Q: The target is a STAS/SEC14 domain-containing protein from Planctomycetia, possibly just one domain of it.

Target sequence: MRSSQPVKKHIQLHTFVAANAKHMIAKEFKPSKIEFAAIVYELGEVGDEFEVVAIKFMGEYGYGSAGNGDAAYMIAIRDYIVTCVLPSALIFDLRELEYEWGSAIWDMFRCDEPFATIVSERCNGFLTCGVAKPMFDDVDAALDYLRPRAIQYRTSLSE

Starting minibinder: MSKGSFFDEDDDFDESLEQVVYKLFKYLDIAQFDKTIKDEDARHIVKSLHDAVKDGDKDKLIKAIEEFKKLVKSPIIKFLLEILLAKVEAA

A: All structures and binding effects here are computational predictions, with no experimental measurements behind them.

Q: I only have budget for variants that improve binding. Does mutating the binder's phenylalanine 7 to valine and phenylalanine 25 to leucine qualify?

A: It qualifies; predicted binding goes up. Val7 gives up a loop contact with target Leu127, while Leu25, in helix 1, still rests against target Trp101 and Trp106. The binder shifts: its Ala42 reaches target Trp101, its Arg43 hydrogen-bonds to target Tyr63, and its His50 leaves target Gly125. The smaller leucine may allow better seating, though neither mutation is tested alone. This becomes the current lead.

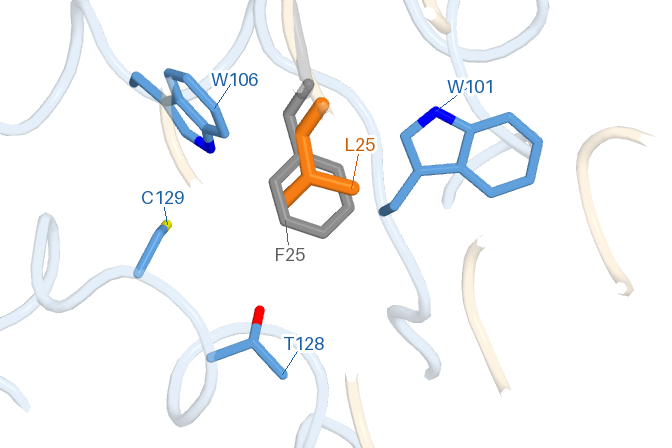
Phenylalanine 25 to leucine near target Trp101 and Trp106, with the old side chain gray, the new one orange and target residues blue. Each close-up shows one of several predicted models, with close polar atoms joined by dashes; some don't hold up in repeat predictions, and the text doesn't count them.

Q: Would aspartate 29 to glycine, glutamine 32 to leucine, phenylalanine 33 to leucine and lysine 47 to methionine help or hurt?

A: Hurt badly, with no reliable binding mode predicted. In the lead, Asp29 hydrogen-bonds to target Ser65 and Ser103, Gln32 to target Tyr63 and Ser65, and Lys47 pairs with target Glu100. The replacement side chains cannot make those bonds, a plausible cause.

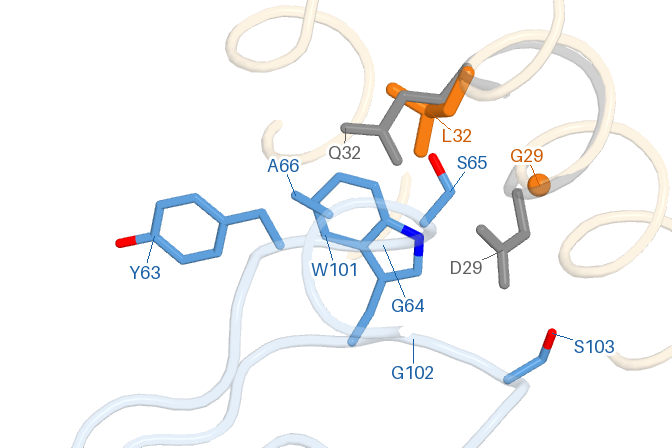
Glutamine 32 to leucine and aspartate 29 to glycine, overlaid on the earlier pose near target Tyr63, Ser65 and Ser103.

Q: Gain, loss or no change from glutamate 18 to arginine, leucine 25 to tyrosine, phenylalanine 33 to leucine and arginine 43 to lysine?

A: A large predicted loss. Glu18 forms a salt bridge with target Lys133, whereas arginine puts like charges together. Lys43 lacks the arginine's bonds to target Tyr63 and Glu100. Tyr25 and Leu33 keep their partners in a shifted pose, so I suspect the lost polar pairings.

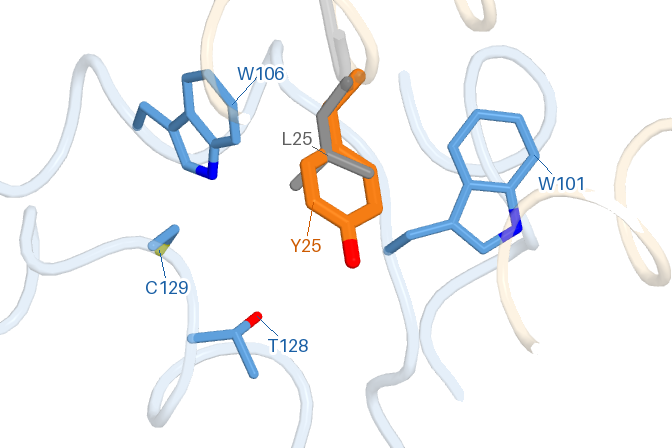
Leucine 25 to tyrosine beside target Trp101 and Trp106.

Q: After aspartate 10 to serine, aspartate 29 to histidine and phenylalanine 33 to alanine, does binding go down?

A: Yes, it is predicted to fall steeply, and the binder's placement becomes uncertain. Asp10 has no stable target contact, but the other mutations replace Asp29's hydrogen-bonding carboxylate and the ring covering target Ser65. Either could matter.

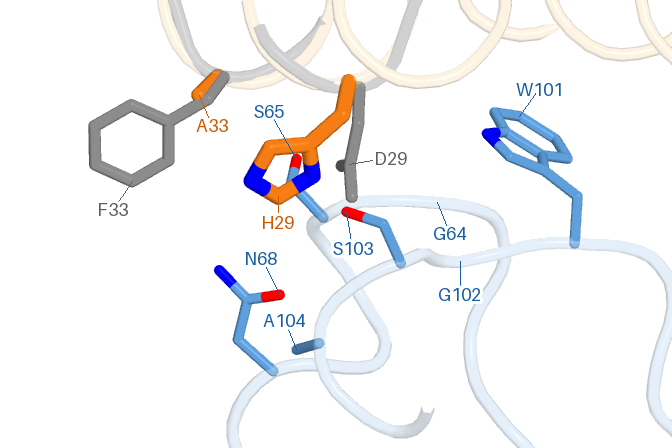
Aspartate 29 to histidine and phenylalanine 33 to alanine, overlaid on the earlier pose near target Ser65 and Ser103.

Q: What do leucine 28 to isoleucine, glutamine 32 to leucine, arginine 43 to leucine and valine 53 to isoleucine do to the strength of the complex?

A: They weaken it greatly in the model, leaving no dependable pose. Leu28 and Val53, which touch target Trp101 and Thr128, change conservatively. Losing Gln32's amide looks more serious, since leucine cannot hydrogen-bond to the backbone of target Tyr63 and Ser65, but Arg43's polar group goes too.

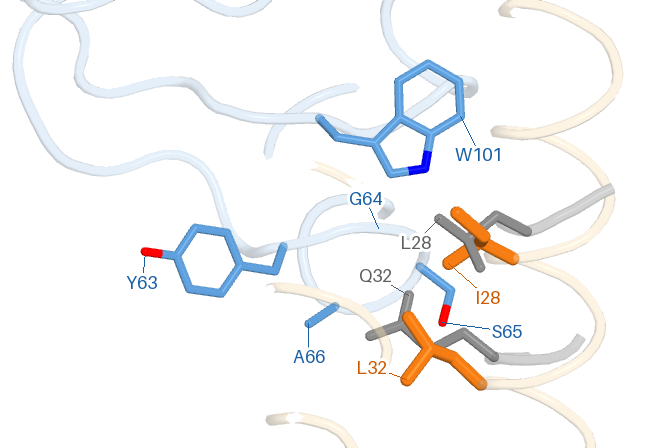
Glutamine 32 to leucine and leucine 28 to isoleucine near target Tyr63, Ser65 and Trp101.

Q: Do lysine 26 to tyrosine, alanine 42 to isoleucine and isoleucine 62 to leucine earn a place in my budget?

A: They do; predicted binding rises. Lys26 touches target Ser103 and Trp106, while tyrosine lies against Trp106 alone, ring to ring. Ile42, in helix 2, offers target Trp101 more hydrophobic surface than alanine. Both could help, despite Arg43 losing its hydrogen bond to target Tyr63. Leu62 makes no lasting target contact. All three mutations enter the current lead.

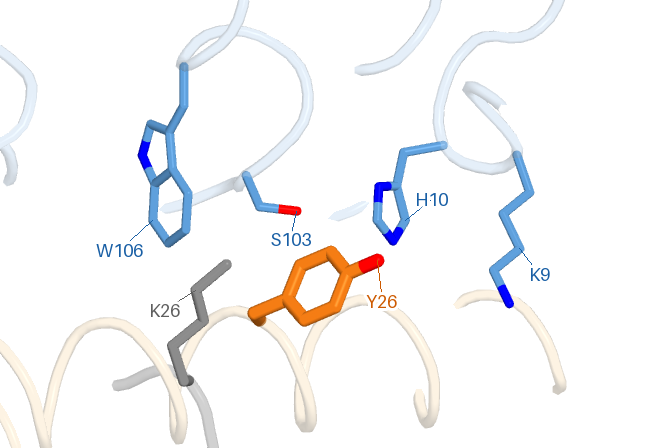
Lysine 26 to tyrosine near target Ser103 and Trp106.

Q: Would lysine 3 to tryptophan, tyrosine 26 to asparagine, aspartate 29 to histidine and isoleucine 30 to histidine help or hurt?

A: Hurt severely; the prediction finds no convincing complex. Binder positions 3 and 30 have no regular partners in the lead. The likelier costs are removing the ring against target Trp106 and disturbing Asp29's bonds to target Ser103.

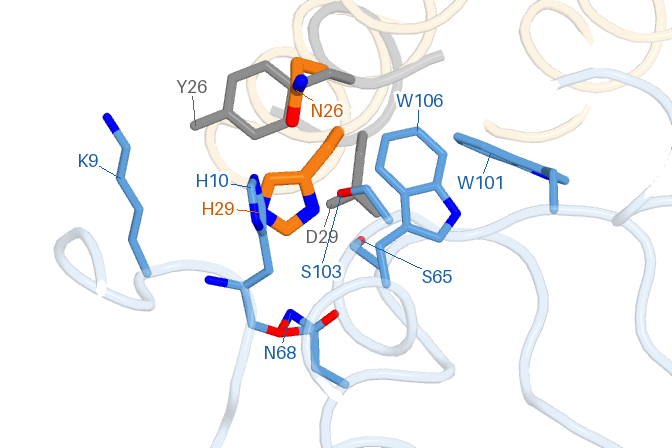
Aspartate 29 to histidine and tyrosine 26 to asparagine, overlaid on the earlier pose near target Ser103 and Trp106.

Q: Gain, loss or no change from aspartate 29 to histidine with isoleucine 83 to lysine?

A: A heavy predicted loss, without a trustworthy pose. Asp29's bonds to target Ser103 are again at stake. Ile83, in helix 4, has no steady target contact, but a charge there might disturb the binder's own fold.

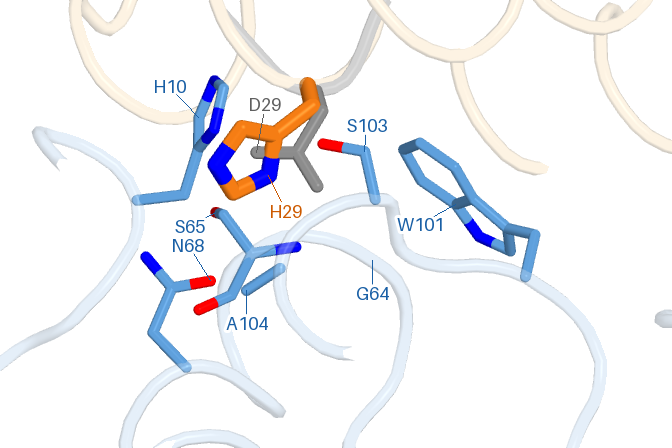
Aspartate 29 to histidine, overlaid on the earlier pose near target Ser65, Asn68 and Ser103.

Q: Does binding drop after leucine 25 to methionine, arginine 43 to tyrosine, valine 46 to arginine and valine 53 to glutamate?

A: Yes, sharply in the prediction, and no clear pose remains. Val46 sits against target Glu100 and Trp101, and Val53 against target Thr128. Long, charged side chains may fit poorly there, although the packing at binder positions 25 and 43 changes too.

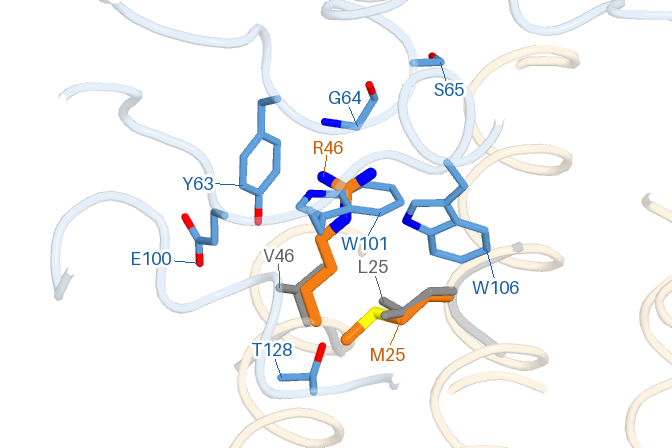
Valine 46 to arginine and leucine 25 to methionine, overlaid on the earlier pose near target Glu100, Trp101 and Trp106.

Q: What do lysine 3 to glycine, tyrosine 26 to histidine and phenylalanine 33 to leucine do to the complex?

A: They weaken it considerably, as modelled. His26 trades packing on target Trp106 for a hydrogen bond to target Ser103, and binder Tyr22 loses its bond to target Arg110. Leu33 still touches target Ser65, and Gly3 stays uninvolved. Covering the tryptophan may be worth more than the new bond.

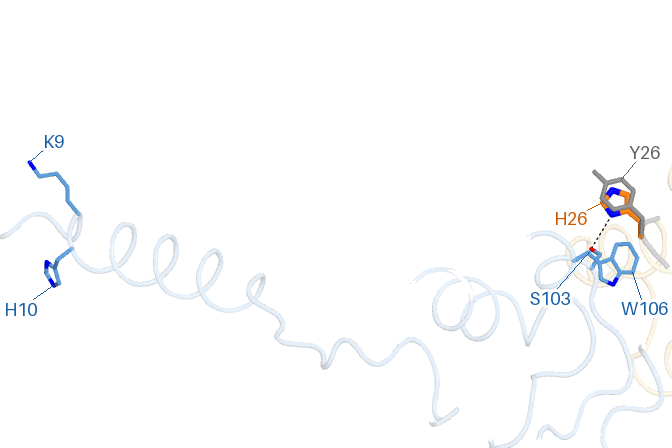
Tyrosine 26 to histidine near target Ser103 and Trp106.

Q: Are lysine 3 to isoleucine, histidine 50 to asparagine and leucine 85 to isoleucine worth my budget?

A: No; predicted binding goes far down. Of these binder positions, only 50 consistently meets the target. Histidine bonds to the backbone of target Glu100 and presses against that residue and Thr128; asparagine makes only a hydrogen bond to Thr128. Binder Leu25 also loses target Trp101, suggesting a looser fit.

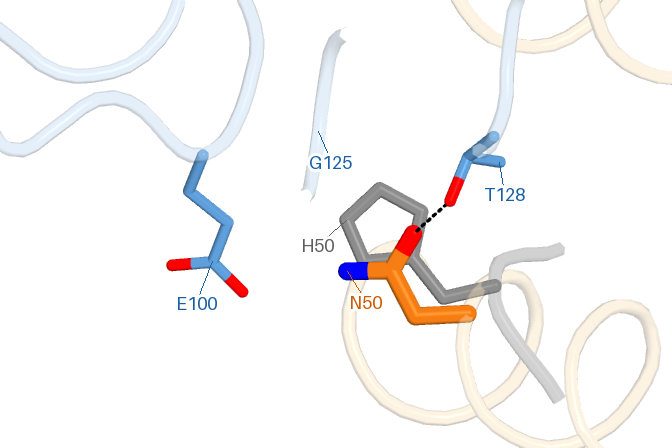
Histidine 50 to asparagine near target Glu100 and Thr128.

Q: Would aspartate 29 to histidine with lysine 54 to leucine help or hurt?

A: Hurt a great deal, with no credible pose predicted. Lys54 has no steady partner in the lead, so disturbing Asp29's bonds to target Ser103 is the visible suspect, but the pair cannot be separated.

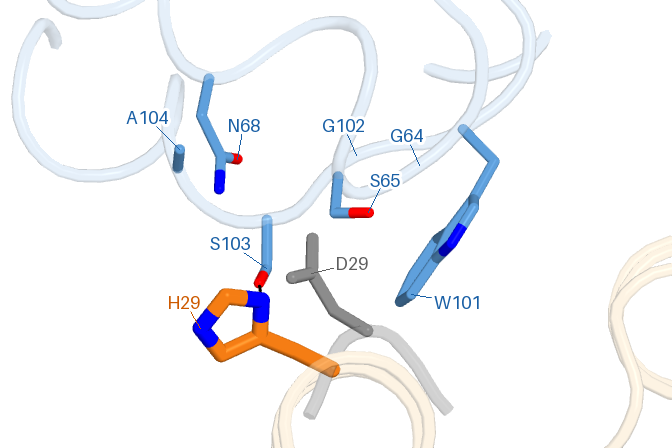
Aspartate 29 to histidine near target Ser65, Asn68 and Ser103.

Q: Gain, loss or no change from valine 21 to asparagine, leucine 24 to threonine, aspartate 29 to histidine and arginine 43 to proline?

A: A predicted gain. Where valine only touches target Thr128, Asn21 hydrogen-bonds to its backbone and side chain. His29 keeps the bond to target Ser103's backbone and adds one to target Asn68. Pro43 still meets target Tyr63, and Thr24 has no steady partner. Binder His50 and Lys54 gain contacts with target Thr128, while binder Tyr22 loses its bond to target Arg110. This becomes the current lead. Histidine 29 appears in several losing variants, so its value seems to depend on the accompanying mutations; the contacts don't show why.

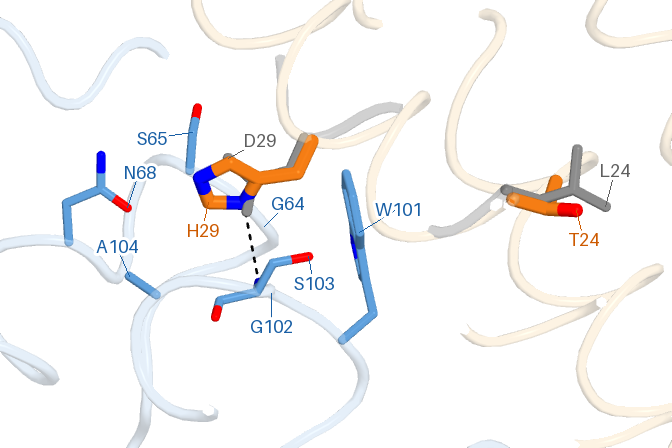
Aspartate 29 to histidine and leucine 24 to threonine, with target Ser65, Asn68 and Ser103.

Q: After glutamate 18 to isoleucine, leucine 28 to valine, histidine 29 to asparagine and glutamate 40 to leucine, does binding go down?

A: Yes, the computed drop is large and the pose unresolved. Isoleucine cannot form the salt bridge with target Lys133, and the smaller Val28 and Asn29 may fall short of target Trp101 and Asn68. Glu40 has no steady target contact to lose.

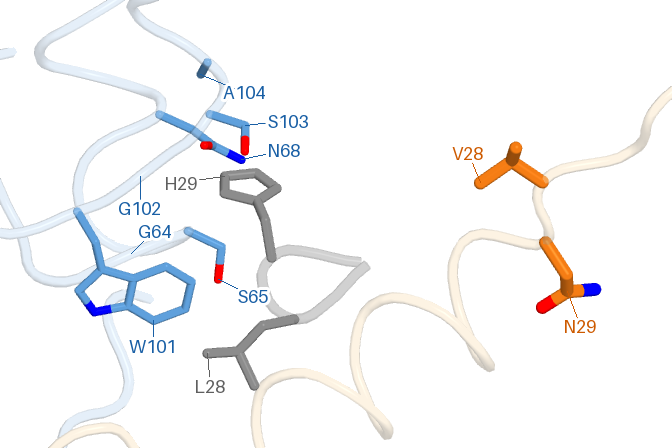
Histidine 29 to asparagine and leucine 28 to valine, overlaid on the earlier pose near target Asn68, Trp101 and Ser103.

Q: What do asparagine 21 to glutamine and histidine 29 to arginine do to the strength of the complex?

A: They are expected to weaken it drastically, and no firm pose emerges. Both side chains can still hydrogen-bond, but both are longer. The bonds to target Thr128, Asn68 and Ser103 probably require a particular reach.

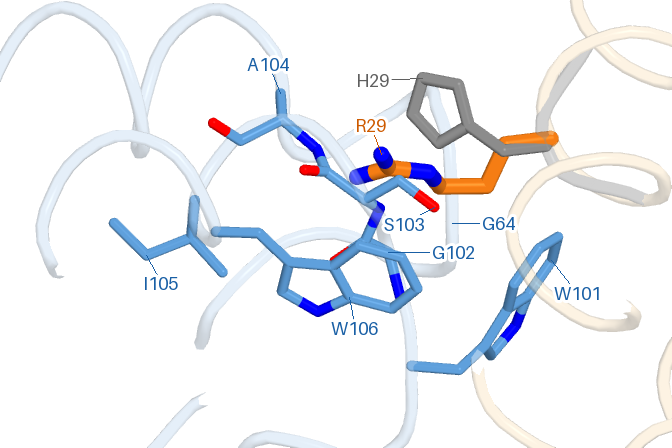
Histidine 29 to arginine, overlaid on the earlier pose near target Gly102 and Ser103.

Q: Do glutamate 18 to aspartate, tyrosine 26 to glutamine and leucine 28 to isoleucine qualify for my budget?

A: They don't; predicted binding falls a long way. Asp18 keeps the salt bridge with target Lys133 but no longer reaches target Thr128. Gln26 and Ile28 still touch target Trp106 and Trp101, while binder Ile42 and His50 lose packing on target Tyr63 and Thr128. These modest changes only partly explain so large a loss.

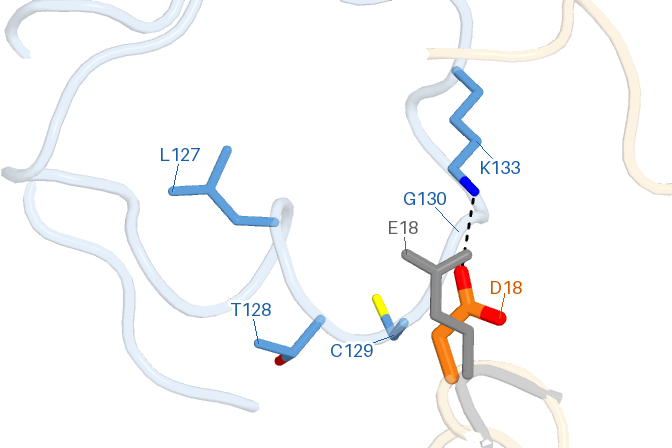
Glutamate 18 to aspartate near target Thr128, Cys129 and Lys133.

Q: Would tyrosine 22 to methionine, isoleucine 42 to tryptophan and valine 53 to leucine help or hurt?

A: Hurt substantially; the model cannot place the binder with confidence. Methionine removes the ring lying against target Trp106 and Val131. Trp42 may crowd target Tyr63 and Trp101, and Leu53 adds bulk at target Thr128.

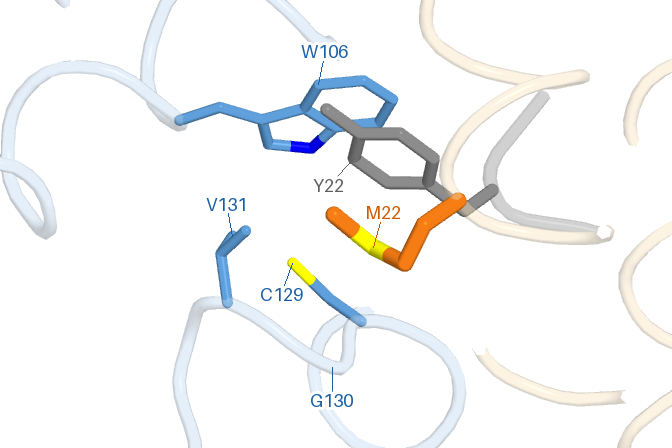
Tyrosine 22 to methionine near target Trp106 and Val131.

Q: Gain, loss or no change from asparagine 21 to isoleucine, tyrosine 22 to methionine, aspartate 39 to lysine and lysine 54 to histidine?

A: A major predicted loss, with no well-defined pose. Isoleucine cannot reproduce Asn21's hydrogen bonds to target Thr128, Tyr22's ring goes again, and histidine may miss Lys54's bond to target Asn124. Asp39 has no regular partner, so the others are likelier causes.

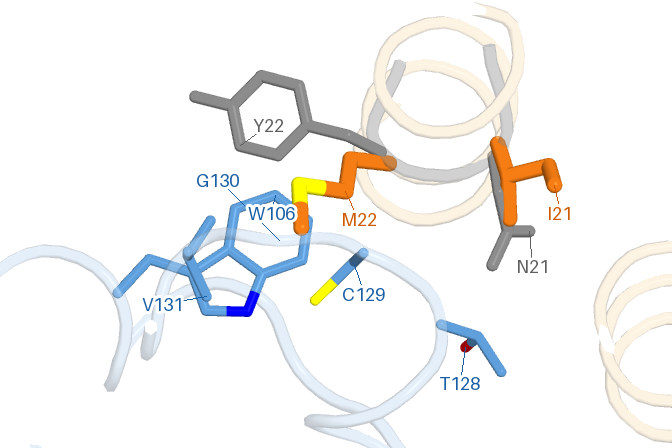
Tyrosine 22 to methionine and asparagine 21 to isoleucine, overlaid on the earlier pose near target Trp106, Thr128 and Val131.

Q: Which design is best overall?

A: The current lead, predicted to bind far better than the start, with a confidently modelled interface. It carries Val7, Asn21, Thr24, Leu25, Tyr26, His29, Ile42, Pro43 and Leu62.

Final sequence: MSKGSFVDEDDDFDESLEQVNYKTLYYLHIAQFDKTIKDEDIPHIVKSLHDAVKDGDKDKLLKAIEEFKKLVKSPIIKFLLEILLAKVEAA

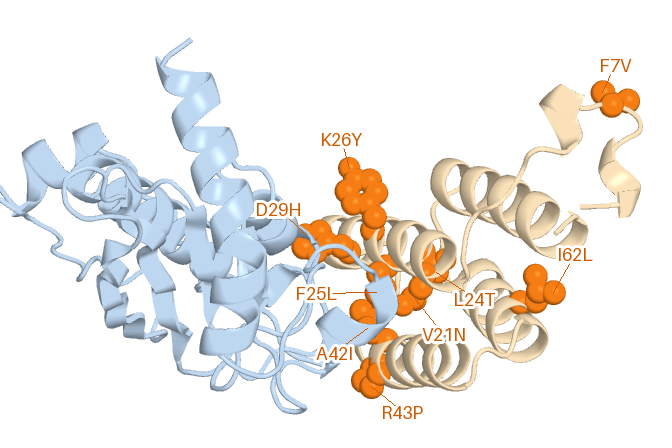
The final complex, with the target pale blue, the binder pale orange and side chains that differ from the start as orange spheres.

Q: What does this target want from a binder?

A: The predictions favor helices 1 and 2 covering the target's Trp101 and Trp106, with hydrogen bonds around them. Target Trp101 suits medium aliphatic side chains: Leu25, Leu28, Ile42 and Val46. Target Trp106 takes Leu25 plus the rings of Tyr22 and Tyr26.

At the edges, they favor Gln32 and Phe33 against the target's Tyr63 to Ser65 stretch, and Glu18 opposite target Lys133. Binder Asn21, His50, Val53 and Lys54 gather around target Thr128, with His50 also bonding to target Glu100's backbone. Binder position 29 suits a hydrogen-bonding partner for target Ser103: aspartate, or histidine when accompanied by Asn21, Thr24 and Pro43.

Because mutations always come in groups, single-position lessons are inferences. The predictions argue against a positive charge facing target Lys133, long charged residues at binder positions 46 and 53, replacing the binder's rings at 22, 26, 33 and 50, and exchanging Gln32's hydrogen bonds for a hydrophobic side chain.